The target was an ASCH domain-containing protein from the Terrabacteria group, and the sequence may represent just one domain of it. Its site centred on a loop running into a tyrosine-rich strand, with basic side chains nearby.

Target sequence: MKEKIIVISILSYYAKQIFAGTKHFEFRKSPIKNEDLNKPVYVYSAKEDKKIIGKFEVSKVHKGNLDEILKITGYDKRQDKGEIENYFKNSETCFALELSCVNKFTCPLSLSEMRKIQSNITMPQYYTYIYSNNPLFDKIKKLK

Starting minibinder: MAITEAQARAIAESALQNNREIFGDTLTRDQLVEKAFETYESDYGDHDERTYRATKRRIAEILDELLAA

Folding the sequences together gives this model.
């Protein structure tokens, strides 16, 4: 199988919390694939930032209703609980991706830099794979 | 439209590839349009409502073209 890397898009507001160490879970309406657990996930900080700013791994996927997810993650006691409640307001099943191996890069890679290599590259607002035959593959893997 | 034709096509194609690789081709046409439009908003957005509607319409047209092929 061709080697691949995983890139996930996270709004810059939440991505900054992850790499500041104040956010330890990523909330989603669907799980990630089991094969992608415990593998490096490169974070594209979307919208205001437009840069790959770091990486983490997903060690576990928690599934439940909103109240269960808020309790498991400790968000039931946080002041930003309402943001998560709003995100899930029409969802019966909620997922929290437990983050590990969080590493912020000293030299982020901007969308504009990526477009110099692949001019029309886009970052879907879910996660995606970049395979070893993509010219961006080595560039992203070398980020420190 | 606030983006080029090539950019709109790249966004539509990326949404289809993501559907195949991540979602197992389970997304509906309307879900594809919404996901593609979210990509546009994130990377190119901050326009008036008329521009958003025109861009979304064009992305949807390209998706329909690609799905028919």

All structures here were computed rather than measured, so every effect on binding is a prediction.

The binder's first helix followed the target from N120 to Y131. Its second helix met target Q125 and reached target Y44, K47, K50, L111 and R115. Each round mutated the parent sequence, meaning the best binder so far.

## Round 1: A10 and I22

Together, A10->I and I22->Q made predicted binding far worse. A10 had rested against target N120, and I22 against Y126, Y127 and Y129. The variant could not be placed reliably. Polar glutamine may have suited those rings poorly, but neither mutation was tested alone.

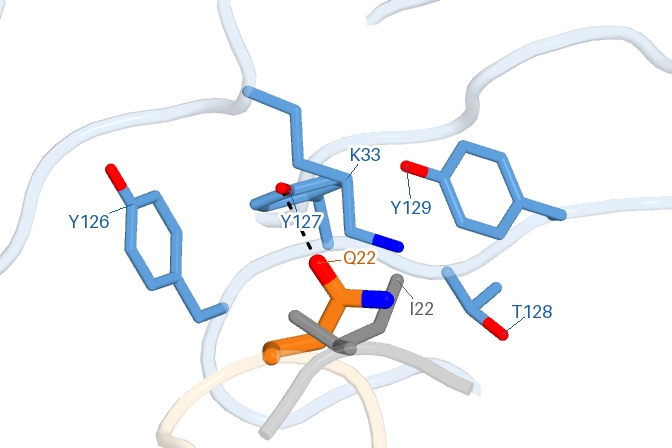
I22->Q, with the old side chain gray, the new one orange, and target K33 and Y126 to Y129 blue. Each close-up shows one of several predicted models, with close polar atoms joined by dashes; the text goes by what most predictions agree on, which may be fewer bonds.

## Round 2: N18

With N18->L, affinity was expected to decrease. Asparagine had touched target P124 and hydrogen-bonded to the Y127 backbone. Leucine's side chain cannot make that bond, a plausible cause, although the variant's placement was uncertain.

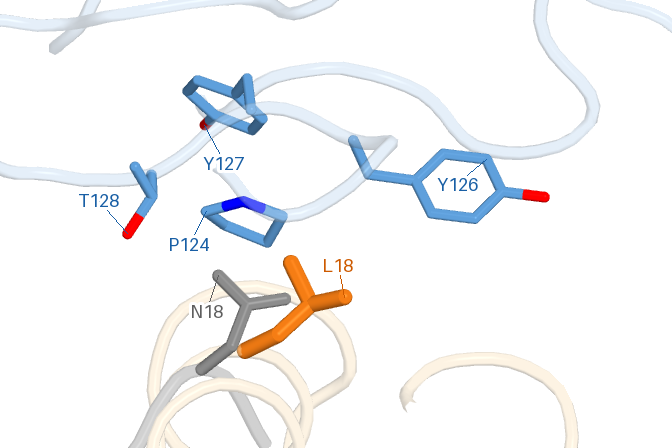
N18->L beside target P124, Y126, Y127 and T128.

## Round 3: E21

On making E21->L, modelled binding went down sharply. Glutamate had lain against target Y129 and Y131, its backbone bonding to target K33. No dependable arrangement emerged for leucine; perhaps the tyrosine hydroxyls favored a polar neighbour.

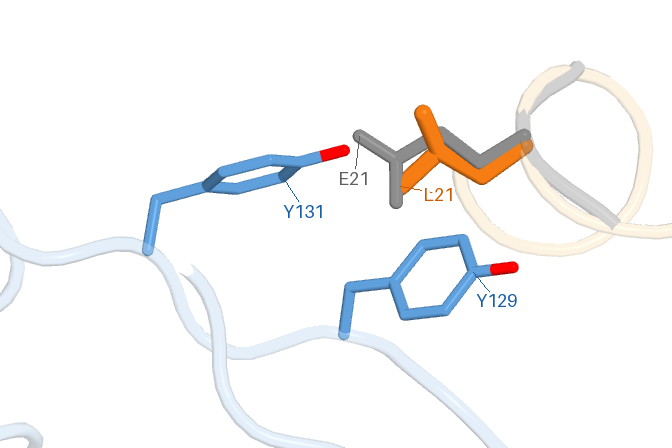
E21->L, overlaid on the parent's pose, near target Y129 and Y131.

## Round 4: K35

K35->R was a large predicted improvement and was kept. In the second helix, lysine had made no lasting target contact, whereas arginine settled against target Q125, and binder T39 gained a hydrogen bond to that same residue. The flat guanidinium group may have helped position the glutamine.

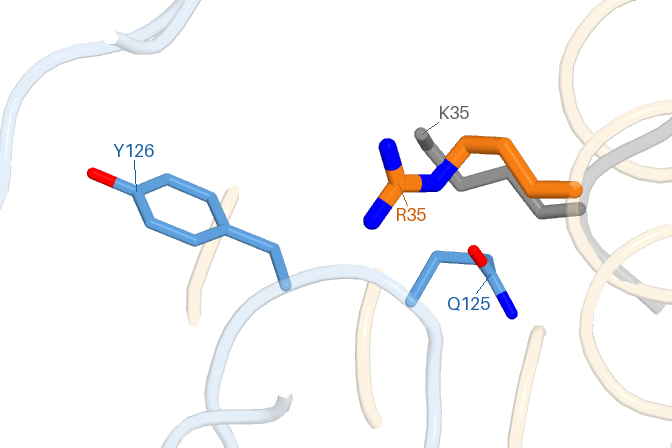
K35->R beside target Q125 and Y126.

## Round 5: E38 and D46

For the variant with E38->R and D46->E, computed binding improved, and both mutations were carried forward. Position 38 still leaned on target Q125, loop position 46 still lacked a steady partner, and binder I11 regained contact with target T122. These contacts did not clearly explain the gain or assign it to either mutation.

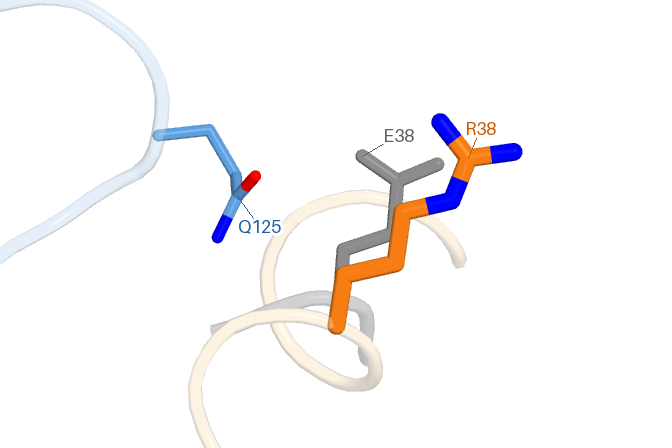
E38->R beside target Q125.

## Round 6: D43

Compared with the parent sequence, the binder carrying D43->E gained predicted affinity and became the new parent. This second-helix residue kept its contacts with target K50 and L111 but gave up a hydrogen bond to target Y44. In exchange came a salt bridge with target R115 and hydrogen bonds to T122 and the M123 backbone. The extra methylene apparently brought the carboxylate within better reach of these partners.

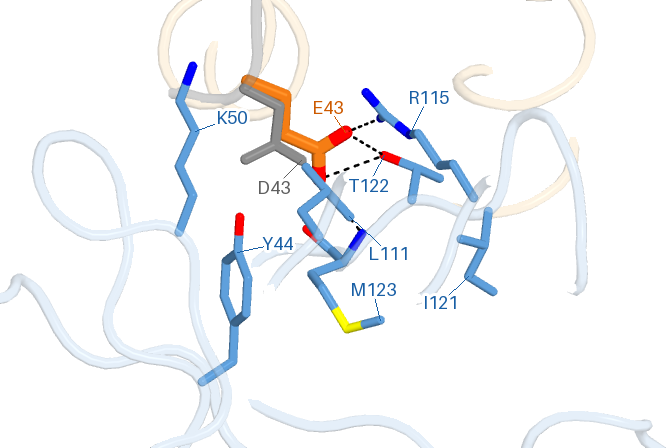
D43->E among target Y44, K50, L111, R115, T122 and M123.

## Round 7: R38

R38->A left predicted binding about the same, and the parent sequence retained arginine. Alanine still touched target Q125, suggesting that neither length nor positive charge was needed here.

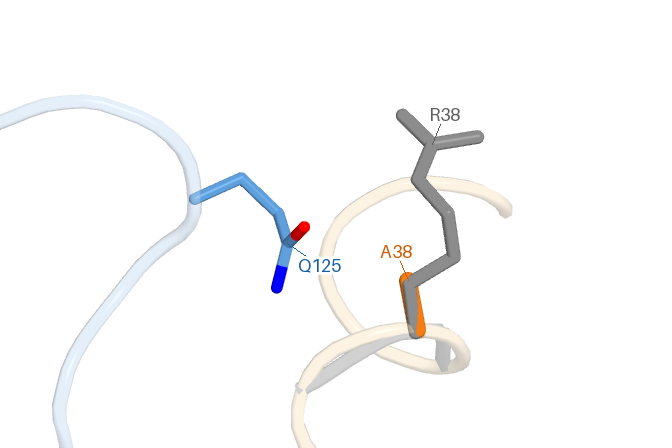
R38->A beside target Q125.

## Round 8: Q7

With Q7->L, affinity was predicted to fall. Early in the first helix, glutamine had only grazed target N120, while leucine contacted both N120 and R115. However, binder S42 and E43 lost their bonds to the target's K47 and M123 backbones, so the added packing may have unsettled more valuable polar contacts.

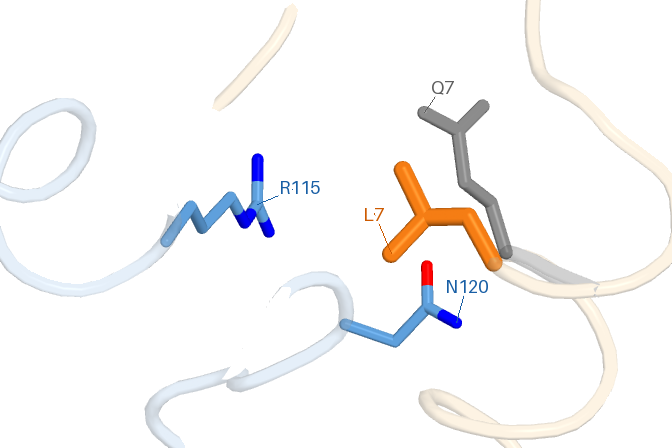
Q7->L beside target R115 and N120.

## Round 9: R35 and E43

When R35->P and E43->D were made together, computed binding dropped steeply. Proline touched target Q125 and Y126 but lacked the Q125 backbone bond that arginine had by then acquired, and binder T39 lost its bond too. Aspartate kept the salt bridge to target R115 but no longer reached T122. Proline may also have strained the helix, though the two effects could not be separated.

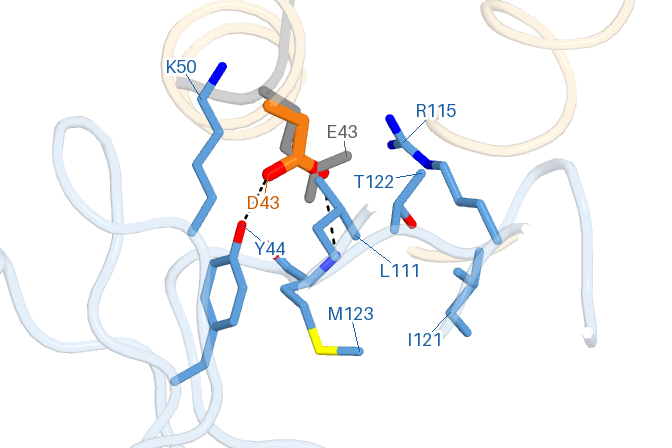
E43->D among target Y44, K50, L111, R115, T122 and M123.

## Round 10: R35

R35->S was a large predicted setback. Serine merely brushed target Q125, seemingly too short to replace arginine's packing and backbone bond. Binder E43 also lost its hydrogen bond to target T122.

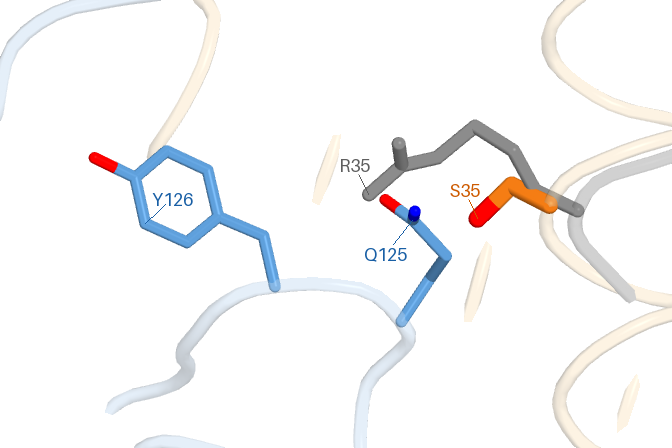
R35->S beside target Q125 and Y126.

## Round 11: N18 and E21

For the N18->K and E21->R variant, modelled binding deteriorated greatly, and its position on the target was unresolved. N18 had bonded to the target's Y127 backbone, and E21 to target K33 and Y131. Longer, positive side chains may have fitted neither those bonds nor the nearby lysine, but their separate costs were unknown.

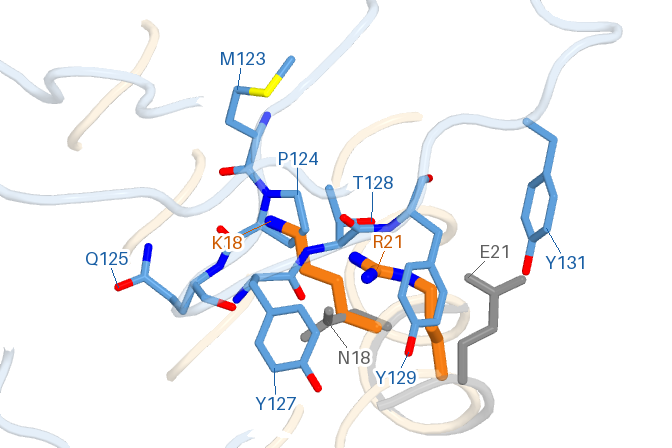
N18->K and E21->R, overlaid on the parent's pose, near target P124, Y127, Y129 and Y131.

## Round 12: F23

Relative to the parent sequence, F23->R brought a loss of predicted affinity. Phenylalanine had sat against target Y126, whereas arginine only skimmed that ring and target S30. Binder N18 and E21 also lost some packing, suggesting that the aromatic contact helped seat the first helix.

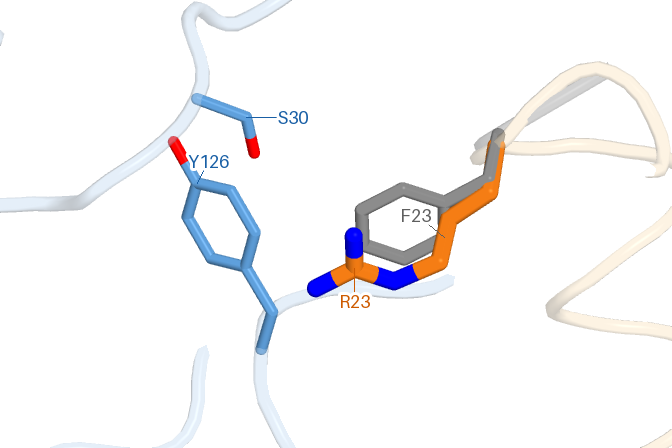
F23->R beside target S30 and Y126.

## Round 13: T39

T39->Y made the modelled interaction much weaker. Threonine had bonded to target Q125; tyrosine instead contacted T122 and bonded to the M123 backbone. Binder R35 and S42 lost their bonds to the target backbone, as though the bulky ring had displaced the second helix.

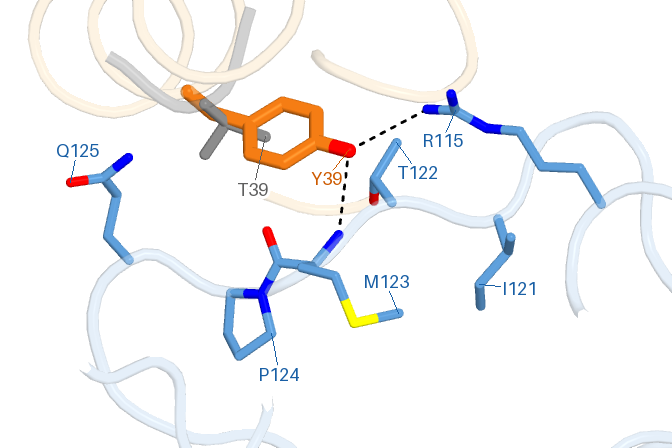
T39->Y beside target R115 and I121 to Q125.

## Round 14: R35

With R35->M, affinity was expected to decrease substantially. Methionine still lay against target Q125, but its side chain could not donate arginine's hydrogen bond, and binder T39 and E43 lost bonds to target Q125 and T122, respectively. Length and packing alone appeared insufficient.

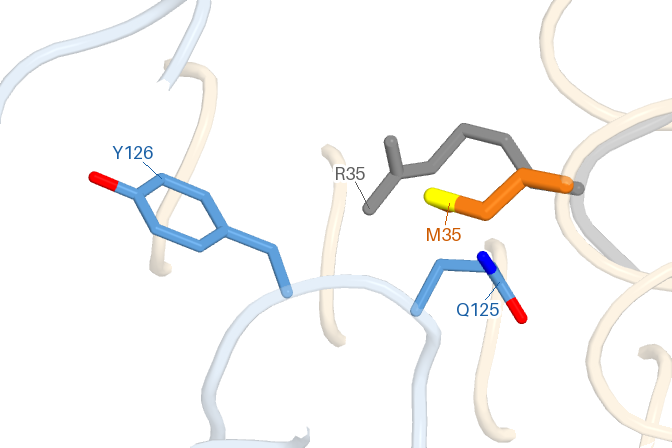
R35->M beside target Q125 and Y126.

## Round 15: Q7 and T39

On combining Q7->Y with T39->M, predicted binding went down markedly. Tyrosine traded a glancing contact with target N120 for a bond to R115 and contact with T122. Methionine touched target Q125 without threonine's hydrogen bond, and binder R35 switched its bond from that residue's backbone to its side chain. Crowding at position 39 was again plausible, though not isolated.

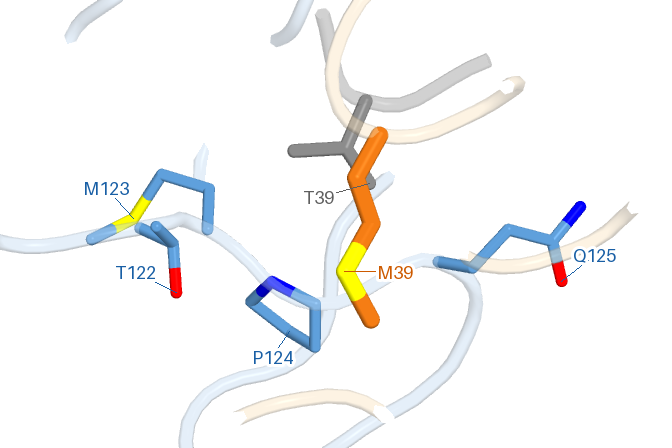
T39->M beside target T122 to Q125.

## Round 16: I11 and R38

I11->T with R38->F was a major computed setback. Threonine retained little of isoleucine's contact with target T122. Phenylalanine stayed against target Q125, but binder R35, T39 and S42 lost their hydrogen bonds to the target. Reduced packing at 11, a rigid ring at 38, or both could have been responsible.

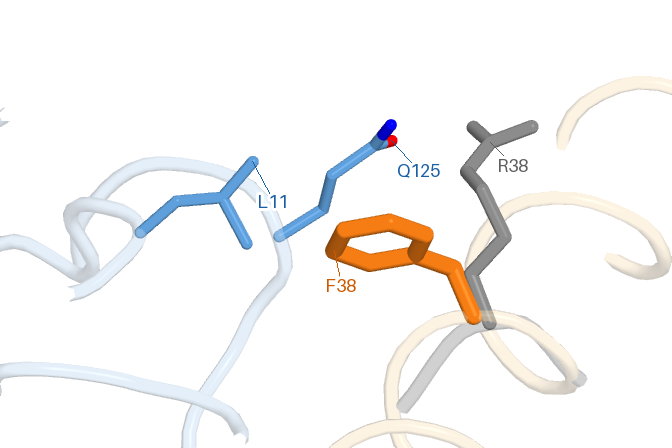
R38->F beside target L11 and Q125.

## What the predictions favored

The best design came from round 6 and carried K35->R, E38->R, D43->E and D46->E. Its predicted binding was far better than the starting binder's, with a confidently modelled interface.

Final sequence: MAITEAQARAIAESALQNNREIFGDTLTRDQLVERAFRTYESEYGEHDERTYRATKRRIAEILDELLAA

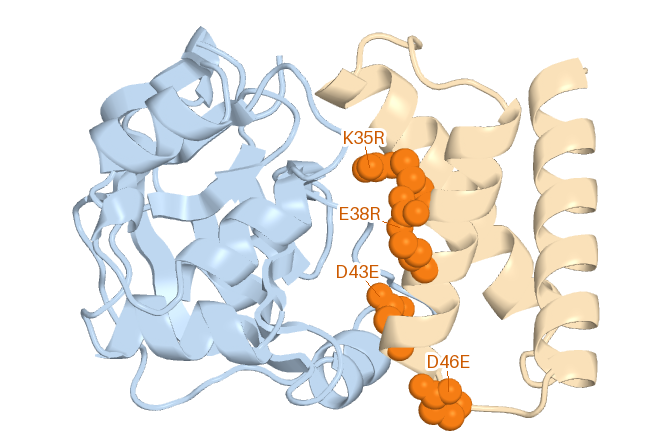
The final complex, with the target pale blue, the binder pale orange, and side chains that differ from the start as orange spheres.

On the binder's second helix, the predictions favored polar side chains with suitable reach: arginine at 35 and a small hydrogen-bonding threonine at 39 around target Q125, and glutamate at 43 linking target R115, T122 and M123. Position 38 tolerated alanine. On the first helix, they favored keeping asparagine at 18 for the target's Y127 backbone, glutamate at 21 beside Y129 and Y131, and an aromatic ring at 23 against Y126. Support for hydrophobic isoleucines at 11 and 22 came only from paired mutations.

The predictions argued against shortening position 35 or removing its hydrogen-bond donors, enlarging 39, or putting leucine at 7, 18 or 21. New contacts were not rewarded when they came at the expense of the binder's hydrogen bonds to the target backbone.